Biochemist: A phenylalanine on a strand of our target, a bacterial HTH marR-type domain-containing protein, lies among aromatic rings from the starting minibinder.

The target sequence is: MNGNLGYLIHKVSVMSKSRLTQRLKAYGLTAQQWSVIKDISATGAGATPAMIAKRLHADRPTITGILNRLADKGFVYTRDNPKDRRSQFILLTDQSMELIAKLEDVSNKVMKEALRGVPDSEIRTTIGVLRQMMDNLGKEELE

The starting binder is: MSKNEFTPEEKKAFDKQAKFLIKYAEKQLEDGNKDPEVIGAIINGLSGYYEFYQDGYIELSEKTVSAIRRLLSILS

Predicted starting complex, target first:
């Protein structure tokens, strides 16, 4: 049972990301680019390339390249951080902010389709189980 | 030289971004999400907006500032 669960988590994750990637093409974004935009929107003006890289488990040159691509596409812009001139202050453009609600809706629809026919109580239980698993794995990493 | 200061348009754009984070934070509270990475990211983001607002780097509406204070009180 446990080995089957690990495979199922992996497969659902891969299938969900694949469906999201297909829909992101309509907006000119890759899944990785969307992940960076979403991280900035959830962490605010203080987001730096180093902190984004840490949260997304990516190396810093990769995140810097993504930010440059997003800037070229008009999704972000950067300014020197007035509190630390060694880092950049990252802003979302109006274009990005207008798209965030739509892209969140796209992501929600993918998951809603995946959960079609599943009672709400079973969805809540599943979320609880997954959150407990994340907590357990996080505690082991600390030590 | 003027590139070290945000334009009025840029300063106002922070209010919009803060509002997105506020809505995100409120949904996480409503859903009962206690994931330390999620909550920590929210606290860091809201604190960043509030500090920059207090220091005069950005502009936030009174409604936005009030919501940030409320959420930081709840989450801290």
């Amino acid at each position: 049972m446990n080995g089957n669960l690990g495979y199922l988590i992996h497969k659902v994750s891969v299938m969900s990301k694949s469906r999201l990637t297909q829909r992101l093409k309509a907006y000119g974004l890759t899944a990785q680019q969307w992940s960076v935009i979403k991280d900035i929107s959830a962490t605010g003006a203080g987001a730096t390339p180093a902190m984004i890289a840490k949260r997304l488990h990516a190396d810093r040159p990769t995140i810097t390249g993504i930010l440059n691509r997003l800037a070229d596409k008009g999704f972000v812009y950067t300014r020197d951080n007035p509190k630390d001139r060694r880092s950049q202050f990252i802003l979302l453009t109006d274009q990005s902010m207008e798209l965030i609600a739509k892209l969140e809706d796209v992501s929600n629809k993918v998951m809603k389709e995946a959960l079609r026919g599943v009672p709400d109580s079973e969805i809540r239980t599943t979320i609880g189980v997954l959150r407990q698993m994340m907590d357990n794995l996080g505690k082991e990493e600390l030590e | 030289m003027s590139k070290n200061e945000f334009t009025p348009e840029e300063k106002k754009a922070f209010d919009k971004q803060a509002k997105f984070l506020i809505k995100y934070a409120e949904k996480q509270l409503e859903d009962g999400n206690k994931d330390p990475e999620v909550i920590g990211a929210i606290i860091n983001g809201l604190s960043g907006y509030y500090e920059f607002y207090q220091d005069g780097y950005i502009e936030l509406s009174e409604k936005t500032v009030s919501a940030i204070r409320r959420l930081l009180s709840i989450l801290s």

How should we read the comparisons?

Structural biologist: The structures and binding effects are all computed, and would need confirming by experiment. Each mutant is made from, and compared with, the best design so far, and its mutations carry forward only if it ranks higher.

Biochemist: What does S2D do?

Structural biologist: Binder S2 is in a loop with no lasting target contact. The mutation is predicted to be neutral, and the mutant's placement is too uncertain to interpret.

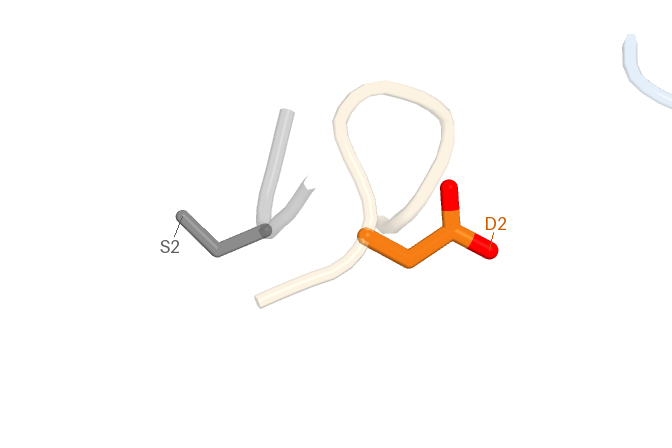
S2D has no target residue near enough to draw; close-ups show old side chains in gray, new ones in orange and target residues in blue. Dashes in these pictures mark polar contacts in a single prediction; the text follows the consensus of the predictions, so the two can differ.

Biochemist: And F6L+N33D?

Structural biologist: Both are loop positions: F6 rests on target R79 and F89, and N33 on target R131. The mutant ranks about the same. Leucine only grazes R79, aspartate has no stable partner, and binder Q17 gains target L91. The original contacts seem dispensable here.

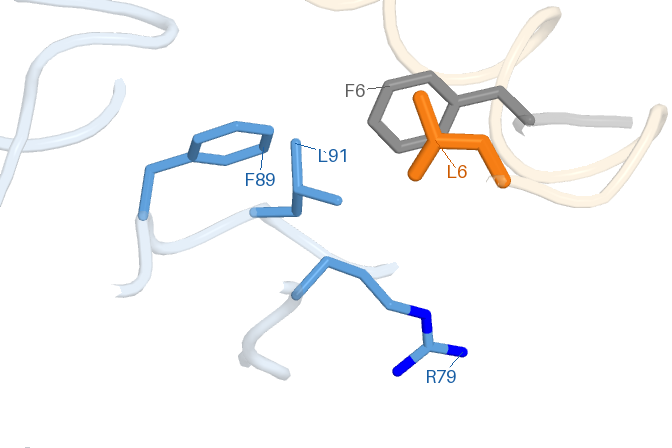
F6L with target R79, F89 and L91.

Biochemist: What about F52D+D55G?

Structural biologist: In helix 2, F52 lies against target A45, K83 and F89, while D55 forms a salt bridge with K83. This mutant is predicted to bind worse. It has no reliable pose, but removing both an aromatic surface and a charge pair could explain the drop.

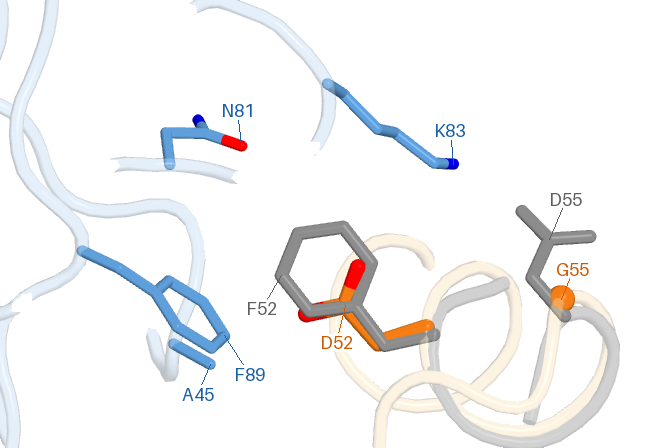
F52D+D55G laid onto the earlier design's pose, with target A45, N81, K83 and F89.

Biochemist: How does K16Y+A41Y fare?

Structural biologist: K16, in helix 1, pairs with target D94 and touches M97; A41, in helix 2, skims target A42 and T43. The pair underperforms in silico. Its geometry is uncertain, though the lost charge or added bulk may be responsible.

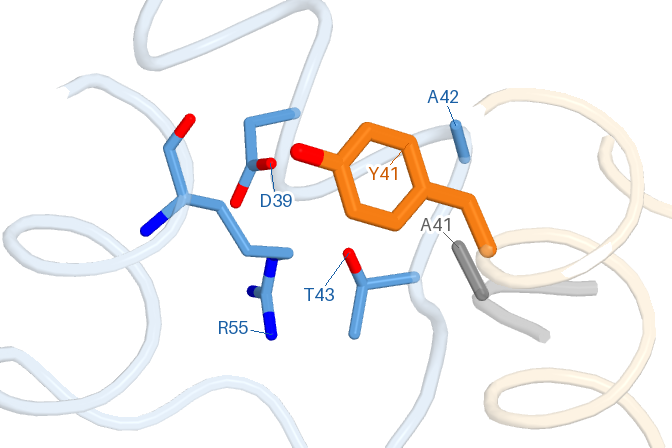
A41Y with target D39, A42, T43 and R55.

Biochemist: What happens with F14V?

Structural biologist: F14, in helix 1, sits against target F89 and L91. Valine is predicted to bind about as well. With no dependable pose, contacts cannot explain that tolerance.

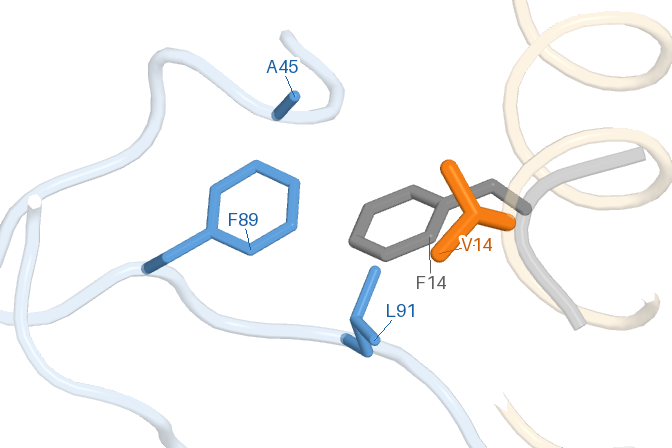
F14V with target A45, F89 and L91.

Biochemist: And L21N+N33T?

Structural biologist: L21, in helix 1, touches target A42, and N33 meets target R131. The ranking hardly moves. Asparagine brushes target I40 through G44, threonine finds no lasting contact, and binder F52 loses target A45. Position 21 apparently does not require leucine.

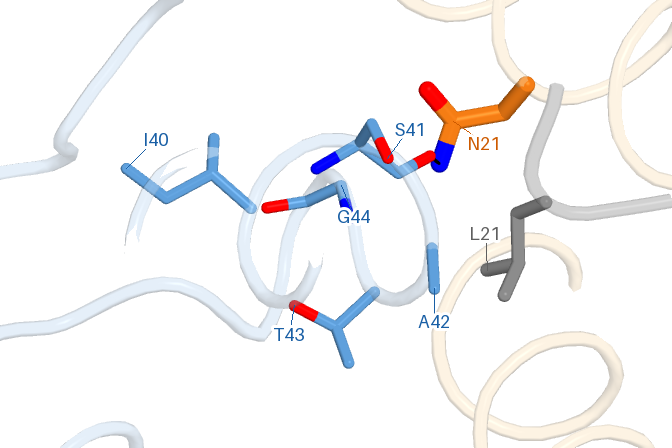
L21N with target I40 through G44.

Biochemist: What does the charge reversal E9K do?

Structural biologist: E9, in helix 1, has no regular partner on the target. The mutation is predicted to be neutral, as might suit a peripheral position, although the pose is unresolved.

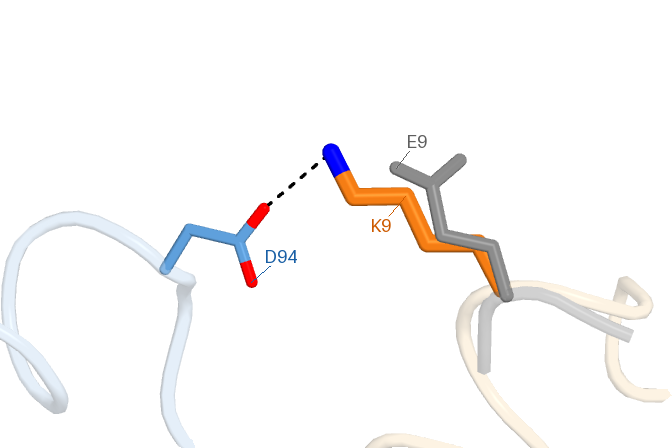
E9K with target D94.

Biochemist: How about F6N+F52W?

Structural biologist: F6 contacts target R79 and F89, and F52 contacts target A45, K83 and F89. The mutant ranks about level. Asparagine disengages, tryptophan covers target A45, P82 and F89, and binder Y49 loses A45. Another aromatic ring can plausibly serve at 52.

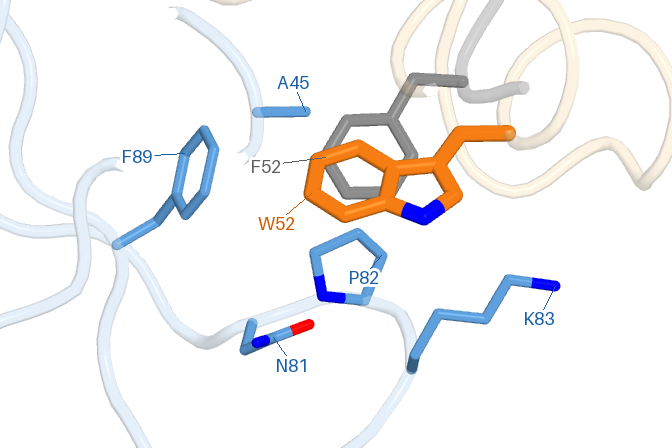
F52W with target A45, N81, P82, K83 and F89.

Biochemist: And K16R+E30K?

Structural biologist: K16 meets target D94 and M97, while E30, in the same helix, has no persistent contact. Predicted binding is essentially unchanged. Arginine keeps the salt bridge and the M97 contact, and K30 stays free, so either positive residue seems adequate at 16.

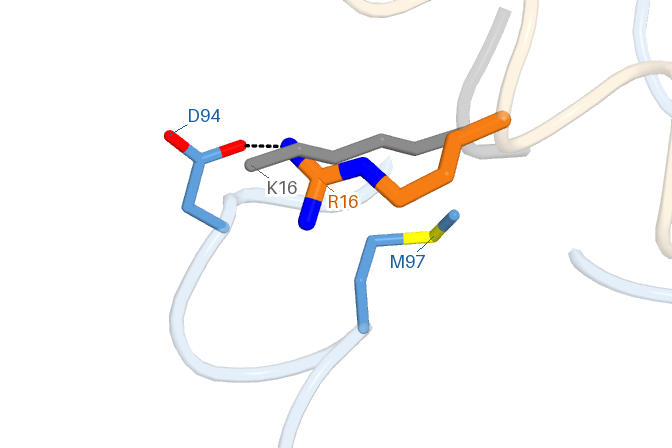
K16R with target D94 and M97.

Biochemist: What about F20L?

Structural biologist: F20, in helix 1, leans on target M97 and I100. The mutant is predicted to bind better and becomes the best design so far. Leucine keeps both hydrophobic partners, while binder F52 loses target A45. A smaller side chain may fit more easily in this setting, but the contacts don't establish why.

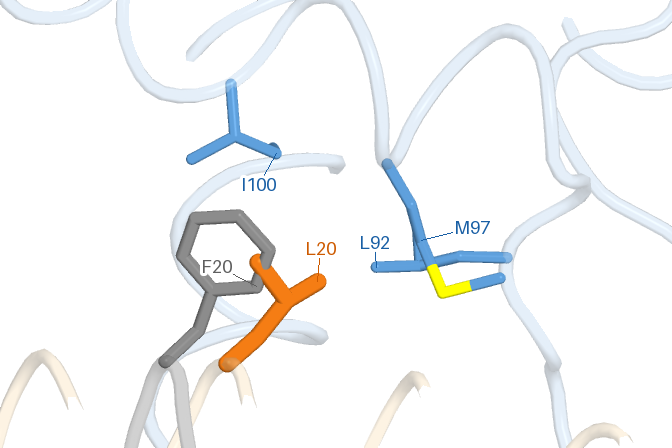
F20L with target L92, M97 and I100.

Biochemist: What comes of N4Y+Y57V?

Structural biologist: Both lie in loops, N4 grazing target D80 and P82, and Y57 resting on target P82 and K83. This is expected to be a weaker binder. It cannot be placed reliably; losing a ring against proline may matter, but neither mutation is isolated.

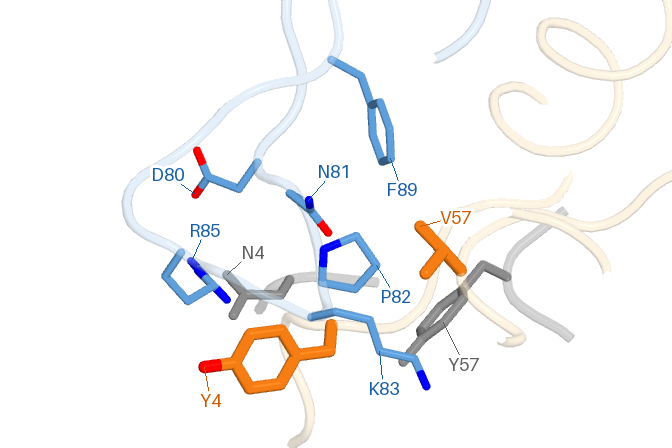
N4Y+Y57V with target D80 through K83, R85 and F89.

Biochemist: And K16R+Q17R?

Structural biologist: K16 meets target D94 and M97. Its neighbour Q17 hydrogen-bonds to the target's L92 backbone and touches L92 and M97. The mutant ranks lower, with no trustworthy pose. Since K16R is tolerated alongside E30K, Q17R or the pairing of adjacent arginines may be the cause.

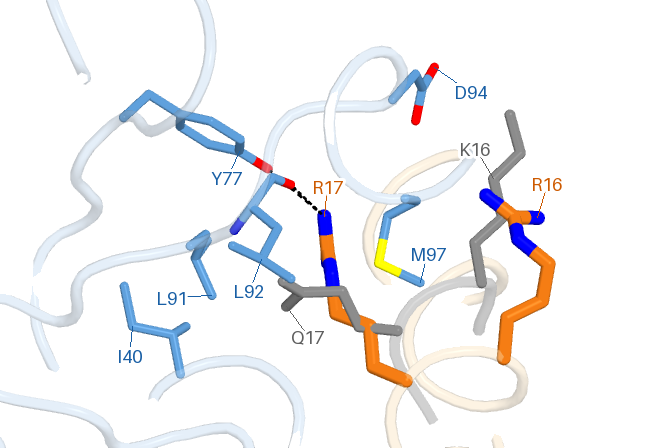
K16R+Q17R with target I40, Y77, L91, L92, D94 and M97.

Biochemist: How does Q17R+G48E fare?

Structural biologist: Q17 holds that L92 backbone, while G48, in helix 2, scarcely reaches target A45. The mutant outperforms by a wide margin in silico, so both mutations carry forward. R17 keeps the backbone bond, adds a hydrogen bond to target Y77 and lies against L91 and M97. E48 touches A45 and hydrogen-bonds to its backbone.

Elsewhere, the binder's E5 backbone bonds to target R79 and F52 regains A45, while binder E10 and E51 lose packing against target R79 and K83, respectively. The added hydrogen bonds may explain the gain, though neither mutation can take sole credit.

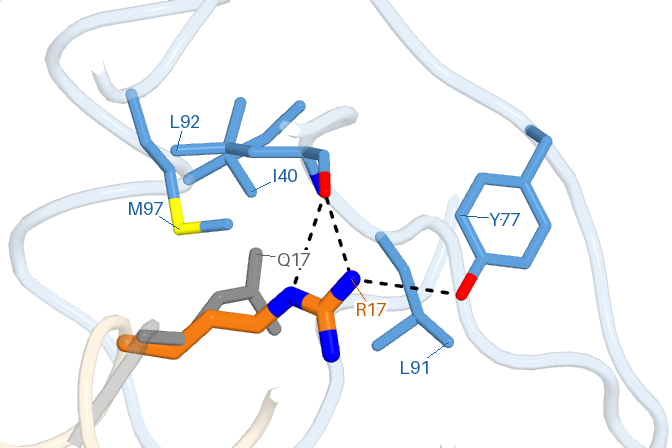
Q17R with target I40, Y77, L91, L92 and M97.

Biochemist: What about F6M+G45Y?

Structural biologist: F6 now contacts target R79, P82 and F89, and G45, in helix 2, just brushes target G44. Predicted binding is far worse. No clear pose emerges, but other replacements at 6 are tolerated, so crowding by tyrosine is the likelier cause.

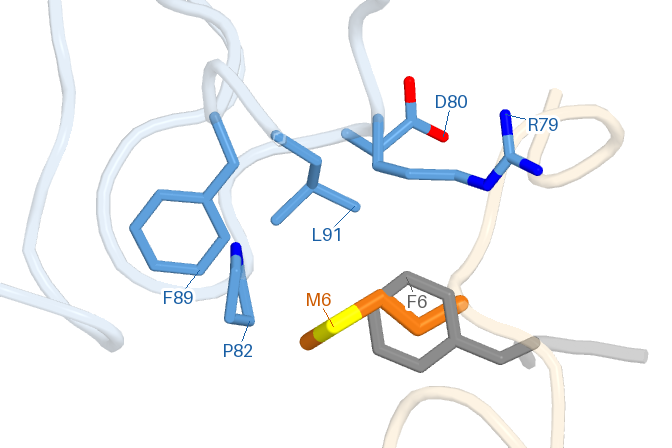
F6M with target R79, D80, P82, F89 and L91.

Biochemist: And R17Q+L21T?

Structural biologist: R17 bonds to target Y77 and the L92 backbone, and L21 touches target A42. This mutant ranks higher and becomes the best design so far. Glutamine hydrogen-bonds to the backbones of target I90 and L92. Threonine keeps A42 and bonds to the target's S41 backbone through both its side chain and its own backbone.

Binder E10, F14 and A41 gain packing on target R79, F89 and T43, respectively. Meanwhile, F14 loses target A45, L20 loses target M97, and E48 loses its A45 hydrogen bond. Satisfying exposed backbone groups probably outweighs those losses, though the two mutations' shares are unknown.

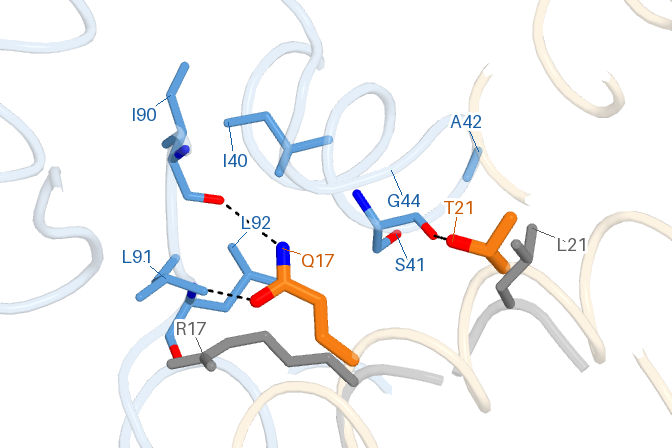
R17Q+L21T with target I40, S41, A42, G44 and I90 through L92.

Biochemist: What does L20A+E51N do?

Structural biologist: L20 now rests on target S41, and E51, in helix 2, only skims target K83. The pair is predicted to be strongly deleterious. Alanine loses contact, while asparagine still skims K83. Binder F6 and F14 both leave target F89, and Q17 loses its I90 bond. Bulk at 20 may help seat the helix, although E51N could contribute.

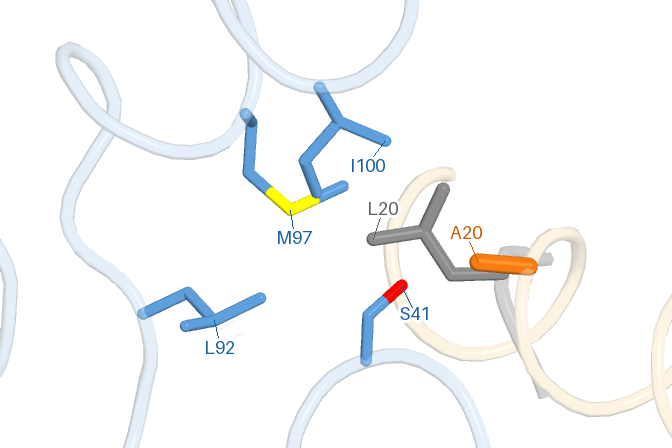
L20A with target S41, L92, M97 and I100.

Biochemist: And the reversion L20F?

Structural biologist: Replacing that leucine against target S41 is predicted to be neutral, so leucine stays. Phenylalanine reaches target S41, M97 and I100, while binder Q17 loses M97. Leucine's earlier advantage apparently depends on the surrounding sequence.

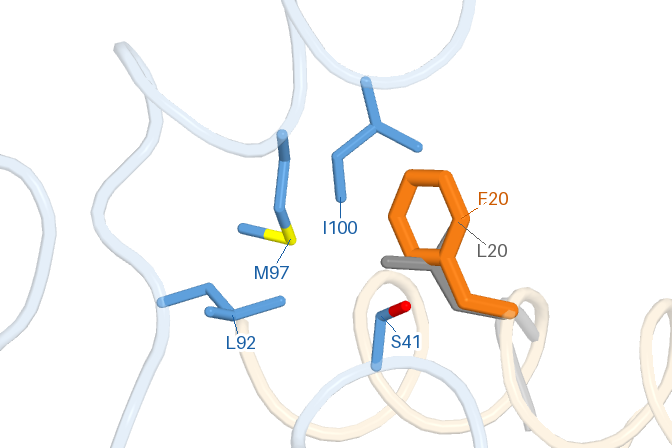
L20F with target S41, L92, M97 and I100.

Biochemist: How about N4Y+Q17Y?

Structural biologist: N4 now touches target R85, and Q17 bonds to the target's I90 and L92 backbones. The mutant is expected to be a much weaker binder. Y4 contacts target D80 and R85; Y17 keeps the L92 bond but lacks the one to I90. Binder L20 regains M97, but the K16 salt bridge disappears, as does packing by E10 on R79 and F14 on F89. A ring at 17 may displace helix 1, though N4Y also appears in another lower-ranking mutant.

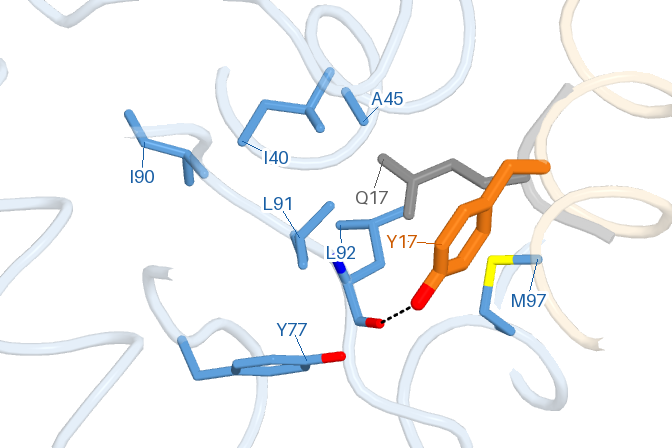
Q17Y with target I40, A45, Y77, I90 through L92 and M97.

Biochemist: And A13R+T21E?

Structural biologist: A13, in helix 1, lightly touches target M97, and T21 bonds to the target's S41 backbone. The mutant ranks far lower. Its pose is uncertain, but glutamate cannot donate a hydrogen bond as threonine does, and arginine may crowd M97.

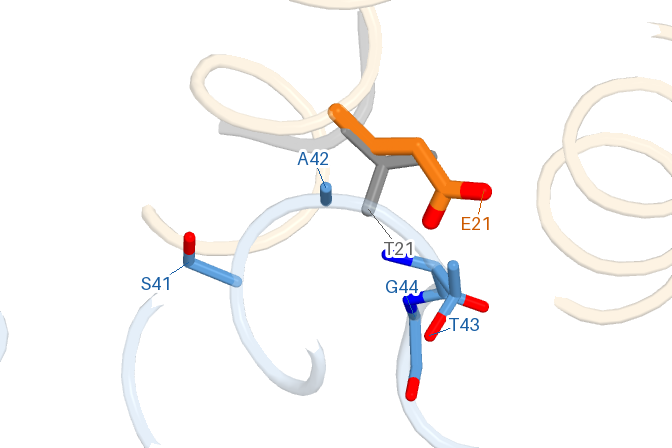
T21E with target S41 through G44.

Biochemist: Which design is best overall?

Structural biologist: The one carrying F20L+L21T+G48E, with Q17 restored. It is predicted to bind far better than the start, and its modelled interface is confident.

Its sequence is: MSKNEFTPEEKKAFDKQAKLTIKYAEKQLEDGNKDPEVIGAIINGLSEYYEFYQDGYIELSEKTVSAIRRLLSILS

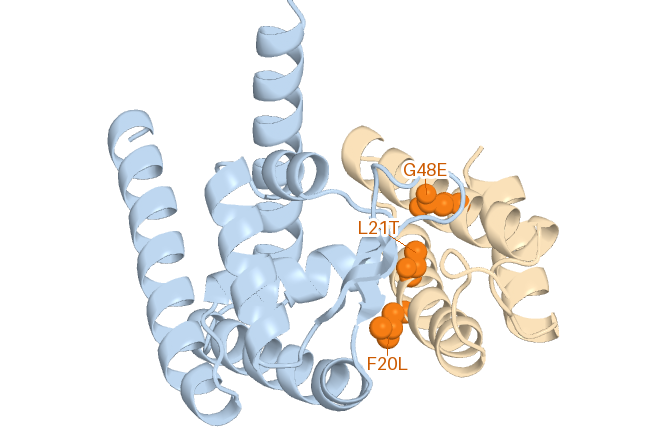
The final complex, with the target pale blue, the binder pale orange and side chains that differ from the start as orange spheres.

Biochemist: So what does this target want from a binder?

Structural biologist: The predictions favor polar side chains on helix 1 that meet exposed target backbone: glutamine at 17 for I90 and L92, and threonine at 21 for S41. Beside them, they favor a positive residue at 16 for target D94, and leucine or phenylalanine at 20.

Binder F6, F14, E48 and F52 surround target F89, although 6 and 14 tolerate substitution in the starting design, and glutamate at 48 is never assessed alone. Aromatic residues at 52 and 57 cover target P82 and K83, while the acidic E10 and D55 pair with target R79 and K83.

The cautions all come from paired mutations. The predictions disfavor bulky replacements at binder 13, 41 and 45, tyrosine at 4, 16 or 17, alanine at 20, glutamate at 21, and stripping away the rings and negative charge that face the target's K83 loop.